# Tuning a minibinder against a Bacillales Nudix hydrolase

The most distinctive residue at this site is a loop lysine, which offers both a charged tip to pair with and a long hydrocarbon stem to lean on. It belongs to the target, a Nudix hydrolase domain-containing protein from Bacillales, and the design facing it is a 63-residue helical minibinder. Every structure and effect described here comes from computation, not measurement.

Target sequence: MNRVVYRTDYYVVEENGQKEIVVMDQIPESAAVVAVHQGCLLLVCQHREAVDEITWELPGGTVKPGEERKLAVKRELEEEAGVLCKDLSYMGSAYPMASLANRNVHFYFTDDLKVSGRQESNQDEDEDVRAVWVPLRDVYRKIKEGGRMDAMVGHGLLLSKLYGFLAID

Starting binder: LYDRLTNAEATEAYDIRWIFAEAVDEGNSPELFAEARRRIAKLPPDAAEFVLQSFGKWLRGRQ

Folding the sequences together gives this model.
């Protein structure tokens, strides 16, 4: 029987009988996408307060109540990166941190897309959240060399290889 | 703004914007623009406004 420690409209923090914290999101469903264009992976870079770092993440976000998951992915791609996509292939789901929270992430793949605008050139966006296209070989190298990325990047890339959307090396 | 649309309306609004983007990529295809406009005409006013505003924003990002 868990004790409520803190409550907001968006989540409840509970403590179990072993003094462990559990976070119960009101909307635990999220989706992320491995979007590939011309050999590059779309990533979102942003500062994450919990780790005090600029992180590299797959595009995605919360699936709103009543929203179909594919629409959520399409919405997030457009909002975060100005990307429209035609088709999405489902690759399953995962729990990012089941020991702490009830959030899950549904993974999709696409390479059938249209990009708005040019890649960033000389602009002020270097201070804020930013979508960037990174060559897949550089992503693989960063991971292999012990560089940190959000764990969903590696998981999404693994799923993409297992489903045959990306070449197995 | 997606929040104000049903899933069916949001899907159609998205599909229309894809057609608009295709029209641009095909060298401003009159046929694809005409198709997109015909489908917009069948949308509720809020959805139609969303399509036009969202595509305009998307296209400006290409500059």
């Amino acid at each position: 029987m868990n004790r409520v420690v803190y409550r907001t409209d968006y989540y409840v923090v509970e403590e179990n009988g072993q003094k462990e914290i559990v976070v119960m999101d009101q909307i635990p469903e999220s989706a992320a996408v491995v979007a590939v264009h011309q050999g590059c992976l779309l990533l979102v870079c942003q500062h994450r307060e919990a780790v005090d770092e600029i992180t590299w993440e797959l595009p995605g976000g919360t699936v709103k109540p009543g929203e179909e998951r594919k629409l959520a992915v399409k919405r997030e791609l457009e909002e975060e990166a100005g990307v429209l996509c035609k088709d999405l292939s489902y690759m399953g789901s995962a729990y990012p941190m089941a020991s702490l929270a009830n959030r899950n992430v549904h993974f999709y793949f696409t390479d059938d897309l249209k990009v708005s605008g040019r890649q960033e050139s000389n602009q002020d966006e270097d201070e804020d959240v930013r979508a960037v296209w990174v060559p897949l070989r550089d992503v693989y190298r960063k991971i292999k060399e012990g560089g940190r990325m959000d764990a969903m990047v590696g998981h999404g890339l693994l799923l993409s290889k297992l489903y045959g959307f990306l070449a197995i090396d | 703004l997606y929040d104000r649309l049903t899933n069916a309306e949001a899907t159609e609004a998205y599909d229309i914007r894809w057609i608009f983007a295709e029209a641009v990529d095909e060298g401003n295809s009159p046929e694809l623009f005409a198709e997109a406009r015909r489908r917009i005409a069948k949308l509720p006013p809020d959805a139609a406004e969303f399509v036009l505003q969202s595509f305009g924003k998307w296209l400006r990002g290409r500059q």

That lysine is target K114, surrounded by binder W18, A21, E22, D25 and W58. Further along, the binder's first helix crosses a target helix carrying L71, K74 and E78, while its third helix ends beside target S116. Changes are always in the binder, and each round is compared with the parent sequence, meaning the best design so far.

## Round 1: A10D, S54T and R62Y

If you make A10D, S54T and R62Y together, predicted binding goes down. In the parent, A10 rests on target L71, S54 grazes E78, and R62 lies against S116 while hydrogen bonding to the V115 backbone. The variant has no reliable pose. Placing a charge against leucine could be costly, but the changes can't be separated.

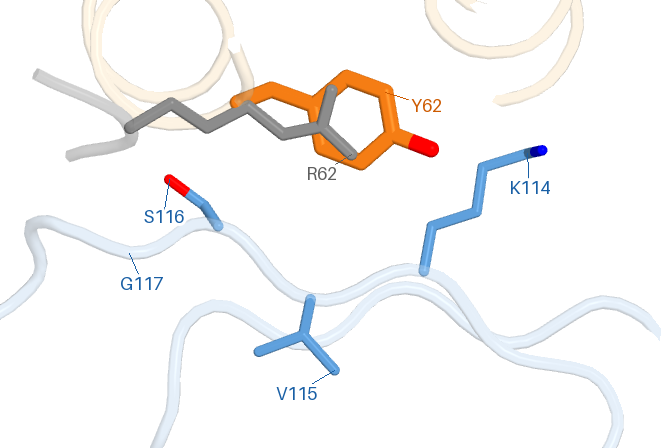
R62Y near target V115 and S116, with the old side chain gray, the new one orange and target residues blue. These views use one predicted model apiece and draw its polar contacts as dashes; the text goes by what most predictions agree on, which may be fewer bonds.

## Round 2: N7R, A21Y and E22R

As a variant of the parent sequence, N7R with A21Y and E22R is predicted to be a much weaker binder. N7 normally hydrogen bonds to the target backbone at G66 and E68, while A21 and E22 flank K114. The complex can't be modelled with confidence, so lost hydrogen bonds, crowding and repulsion between R22 and the lysine are only possibilities.

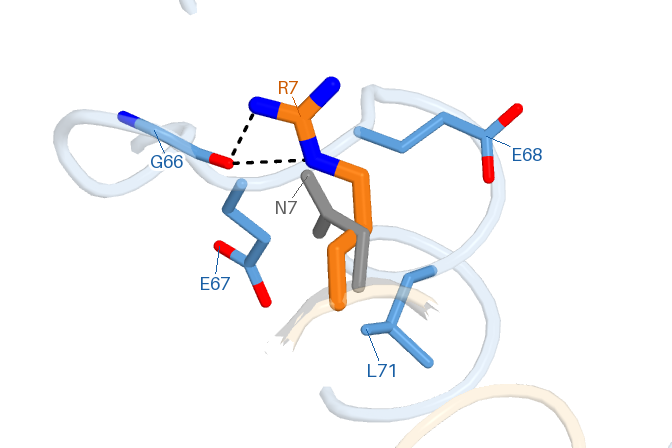
N7R beside target G66, E67, E68 and L71.

## Round 3: Y2F, R17V and G61N

For Y2F, R17V and G61N, the model expects binding to rise. F2 keeps its contact with target R75 but lacks the hydroxyl that bonded to E78. Position 17 trades a salt bridge to E78 for nonpolar contact with L84. Where glycine hardly reached the target, N61 meets S116 and R118, adding a backbone-to-backbone hydrogen bond with the latter.

Nearby, binder Y14 shifts from L84 and C85 to hydrogen bond with E78. No single change can claim the gain, and all three carry forward.

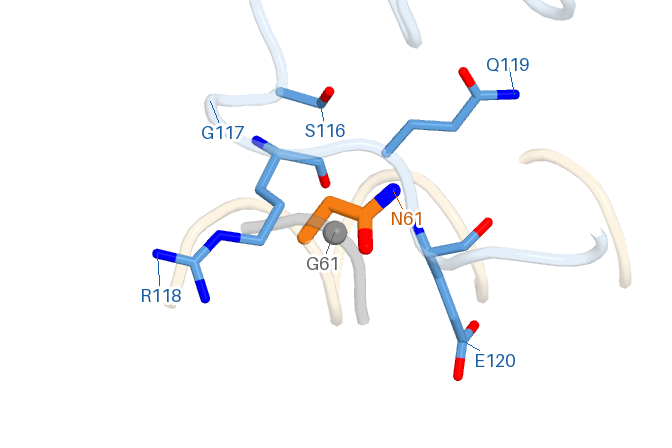
G61N beside the target stretch from S116 to E120.

## Round 4: F2Y

Computationally, the binder carrying F2Y compares favorably with the parent. The restored tyrosine still lies against target R75, but now also contacts E67 and hydrogen bonds to it, which phenylalanine cannot do. That probably helps, although Y14 also gains contact with L71 and N61 loses its bond to R118.

The previous gain evidently didn't need Y2F. The parent sequence becomes the starting binder plus R17V and G61N.

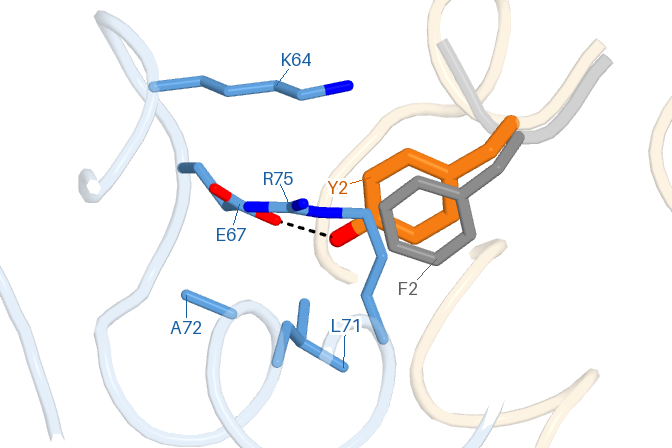
F2Y near target E67, L71 and R75.

## Round 5: A21W

Make A21W and predicted binding drops. Alanine touches only target K114, whereas tryptophan also reaches V115 and S116. However, binder W58 loses its contact with K114, suggesting that the new ring crowds an already occupied spot.

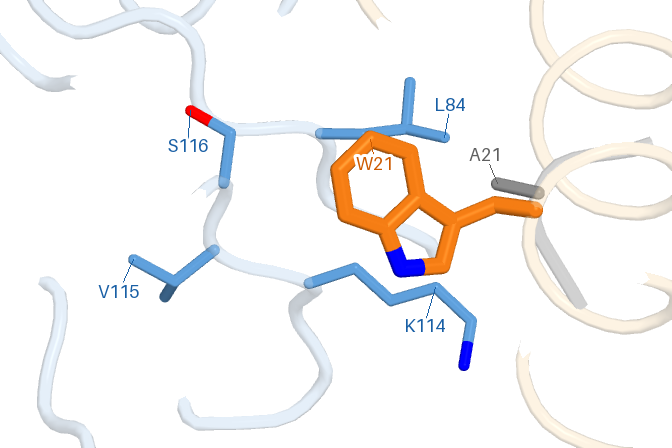
A21W among target L84, K114, V115 and S116.

## Round 6: N61A

The N61A variant is predicted to bind about as well as the parent. In this parent, N61 only brushes target G82 and S116. A61 hydrogen bonds to R118 through its own backbone, so the asparagine side chain seems dispensable. The parent sequence stays.

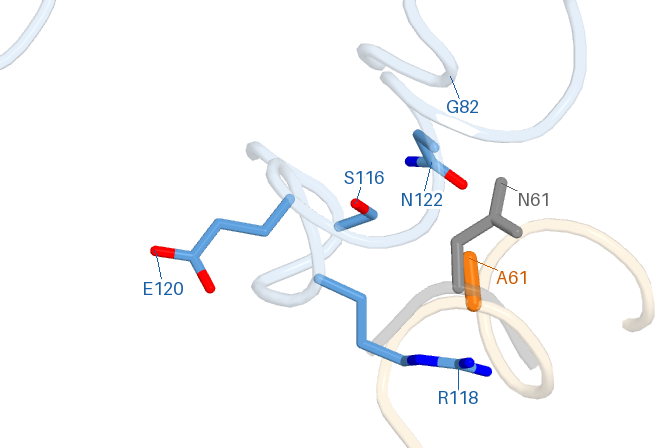
N61A near target G82, S116 and R118.

## Round 7: D25E, S54R and N61A

With D25E, S54R and N61A, the model expects binding to hold. E25 preserves the salt bridge to target K114, R54 turns a hydrogen bond with E78 into a salt bridge, and A61 stays peripheral. Binder K57 also pairs with E78, but Y14 loses that partner and W58 leaves K114. Gains and losses may cancel, and nothing is kept.

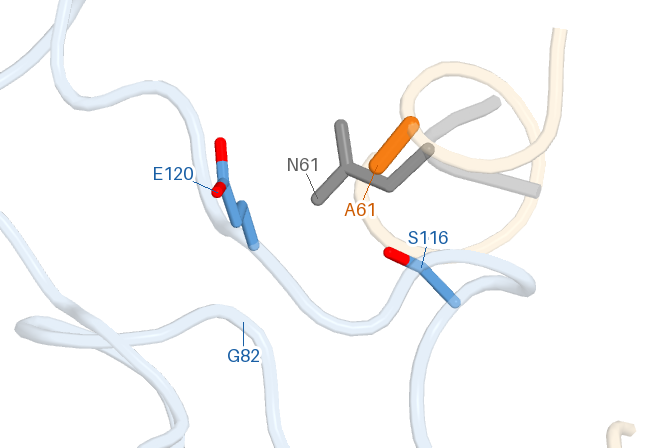
N61A with target G82, S116 and E120.

## Round 8: N7R

Computationally, the binder carrying N7R alone falls far behind the parent. Arginine keeps the hydrogen bond to the target's G66 backbone and still touches E68, but loses the E68 backbone bond and the L71 contact. Binder Y14 also lets go of E78.

Nearby glutamates might make arginine look attractive, yet the site appears to prefer a short amide that fits the loop backbone. This change could account for round 2 by itself.

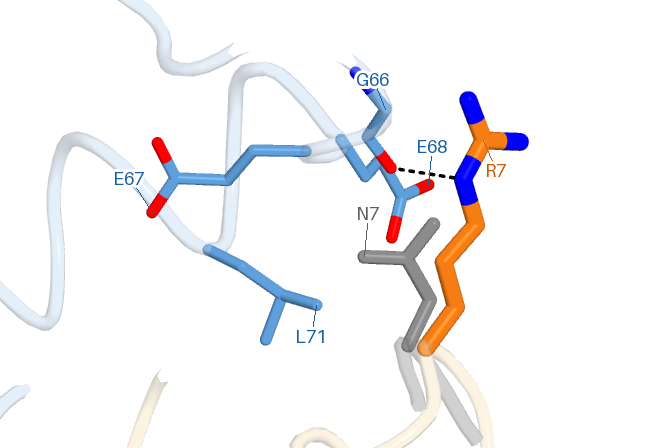
N7R against target G66, E68 and L71.

## Round 9: Y14W, W18V and E22W

If you make Y14W, W18V and E22W, predicted binding goes down sharply. W14 spreads over target K74, R75, E78 and L84 without tyrosine's hydrogen bond, and W22 still touches K114. W18 had covered L84 through K86 and D112 through K114, whereas valine reaches only K86. Losing that broad cover is the likeliest cause, though it isn't isolated.

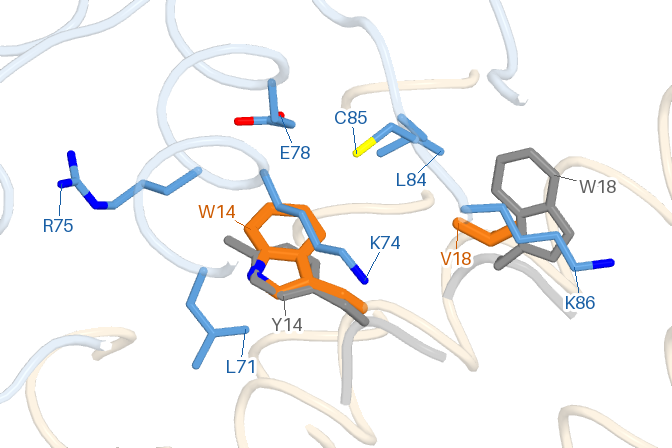
Y14W and W18V facing target K74, E78, L84 and K86.

## Round 10: V17M

As a variant of the parent, V17M is predicted to be an equally effective binder. Both nonpolar side chains sit on target L84. Binder W58 gains a hydrogen bond to the G82 backbone and contact with V115, while Y14 and S54 lose their bonds to E78. Those bonds therefore look replaceable. Valine stays.

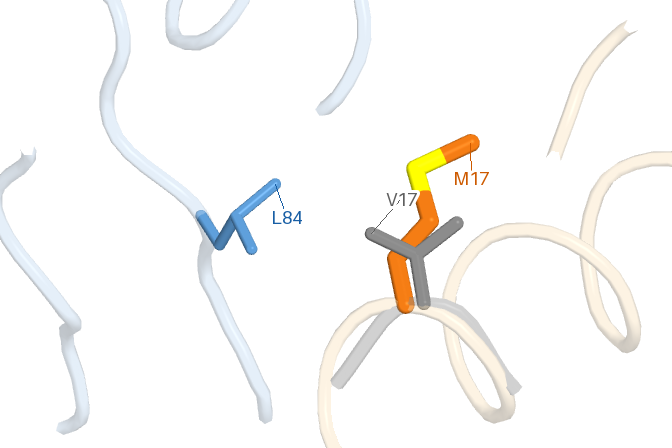
V17M next to target L84.

## Round 11: N7P, A21V and N61A

For N7P, A21V and N61A, the model expects binding to fall steeply. P7 touches target E68 but makes neither of asparagine's backbone bonds and leaves L71. V21 adds L84 to its K114 contact, and A61 remains marginal. Since N61A alone is neutral, suspicion falls on the others, especially proline, which cannot donate a hydrogen bond.

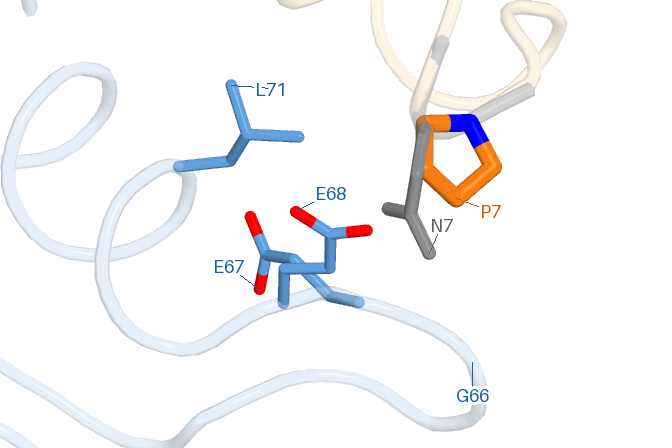
N7P beside target G66, E67, E68 and L71.

## Round 12: D3Q, N7V and W18Q

Computationally, the binder carrying D3Q, N7V and W18Q compares very poorly with the parent. The changes remove the charge that pairs with target K64, the amide that grips G66 and E68, and the ring that spans L84 to K114. No trustworthy pose emerges to show which loss matters most.

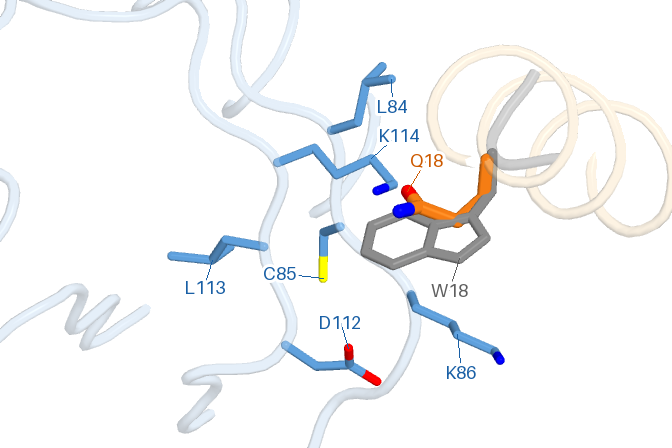
W18Q laid onto the parent's pose, near target L84, K86 and K114.

## Round 13: D25E

Make D25E on its own and predicted binding stays put. Both acids form a salt bridge with target K114, and the longer glutamate also lies against it. The flexible lysine presumably accommodates either length. The parent keeps D25.

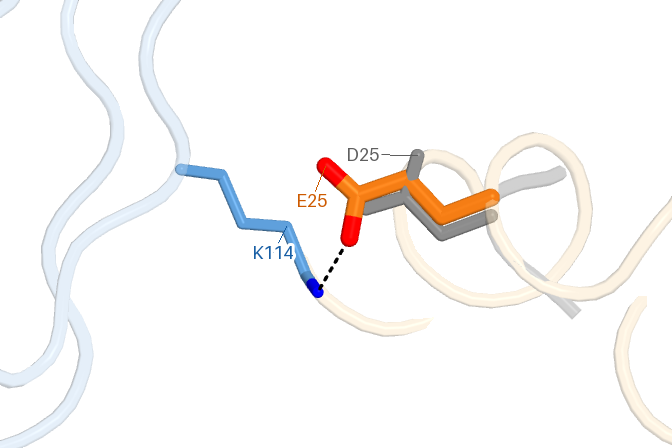
D25E beside target K114.

## Round 14: N7Y, A10W and E22D

The variant with N7Y, A10W and E22D is predicted to be a far weaker binder. Y7 keeps contact with target L71 but gives up the bonds to G66 and E68. W10 extends from L71 to K74 and R75, and binder Y14 shifts toward L84 and C85. D22 forms a salt bridge with K114. The new contacts apparently can't offset the lost backbone grip, the added bulk, or both.

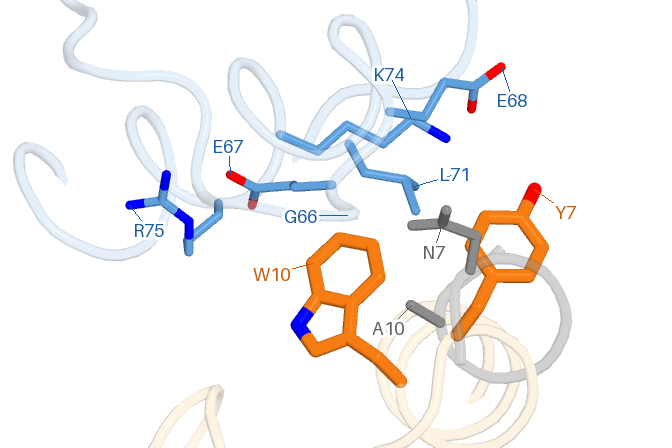
N7Y and A10W near target G66, E68, L71, K74 and R75.

## Round 15: A10I

For A10I, the model expects binding to hold steady. Isoleucine rests on target L71 as alanine does, while binder Y14 loses its own L71 contact and N61 gains a backbone bond to G117. A larger aliphatic group seems to fit without adding much, so A10 remains.

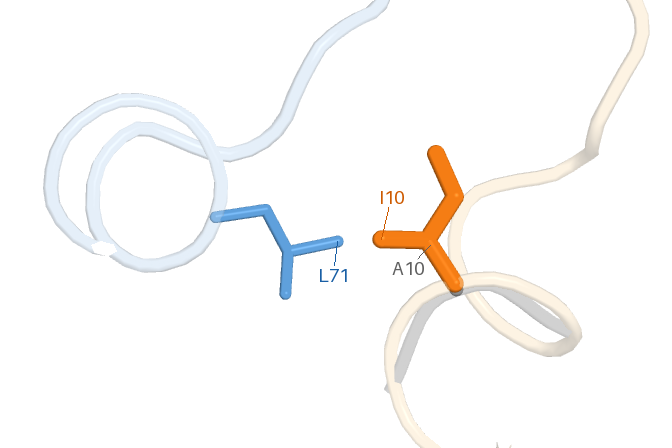
A10I against target L71.

## Round 16: V17W, N61H and R62N

Computationally, the binder carrying V17W, N61H and R62N compares unfavorably with the parent. W17 reaches target E78 as well as L84, and binder Y14 and S54 stop bonding to E78. H61 only skims the target, and N62 gives up arginine's close contact with S116. Those E78 bonds also vanish in the neutral V17M variant, so bulk at 17 or the shorter residue at 62 may matter more.

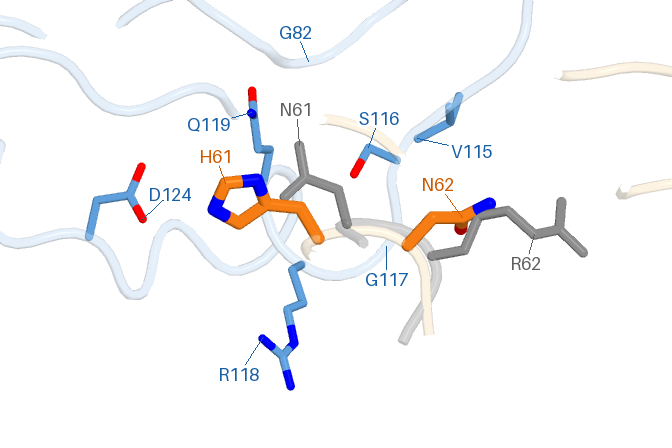
N61H and R62N near target V115, S116, G117 and R118.

## Round 17: A10G

If you make A10G, predicted binding plunges. Without alanine's methyl group, position 10 scarcely reaches target L71, and new contacts from binder R60 and N61 to E120 don't compensate. Since alanine and isoleucine both serve, the position probably needs some nonpolar cover for L71. Glycine may also loosen the helix.

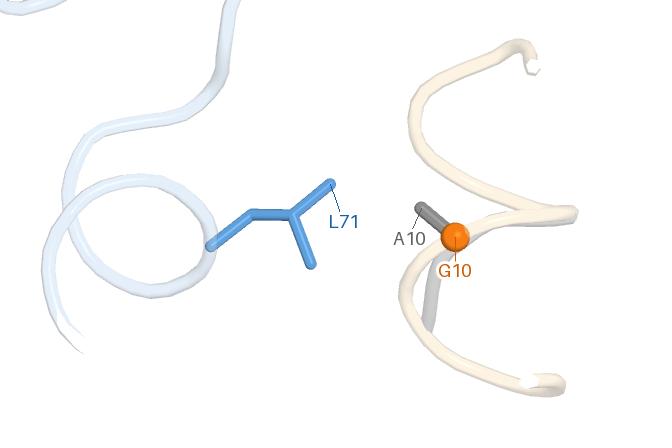
A10G opposite target L71.

## Round 18: N7R, E22N and R62Y

As a variant of the parent, N7R with E22N and R62Y is predicted to bind far more weakly. R7 touches target E68 but makes neither backbone bond. N22 hydrogen bonds to K114, Y62 largely slips off S116, and binder Y14 and S54 release E78. N7R alone causes a similarly large drop, so this says little about the other two changes.

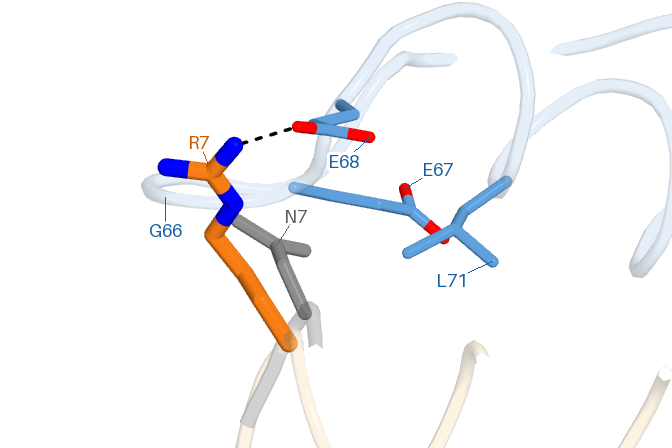
N7R alongside target G66, E67, E68 and L71.

## What this target wants from a binder

The best design is the round 4 sequence, the starting binder with R17V and G61N. It has a confidently modelled interface and is predicted to bind far better than the start.

Final binder: LYDRLTNAEATEAYDIVWIFAEAVDEGNSPELFAEARRRIAKLPPDAAEFVLQSFGKWLRNRQ

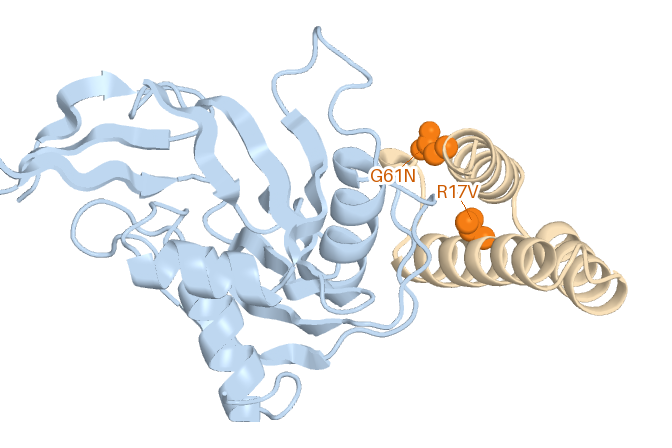
The final complex, with the target pale blue, the binder pale orange, and the changed side chains of V17 and N61 as orange spheres.

The predictions favor asparagine at binder position 7, bonded to the target backbone at G66 and E68; every variant replacing it fares much worse. They also favor alanine or isoleucine at 10 against L71, and tyrosine over phenylalanine at 2, near E67 and R75.

Around target L84 and K114, the favored arrangement is valine or methionine at 17, a small residue at 21, and either acid at 25. W18 makes the broadest contact and looks worth keeping, though it is only ever changed alongside other residues. Y14, W58 and the salt bridge from D3 to target K64 complete the core of the modelled interface, but their individual worth is untested. Position 61 accepts asparagine or alanine.

The clearest things to avoid are arginine at 7, glycine at 10 and tryptophan at 21. In these predictions, extra bulk or another salt bridge is no substitute for fitting the target's loop backbone and covering its leucines.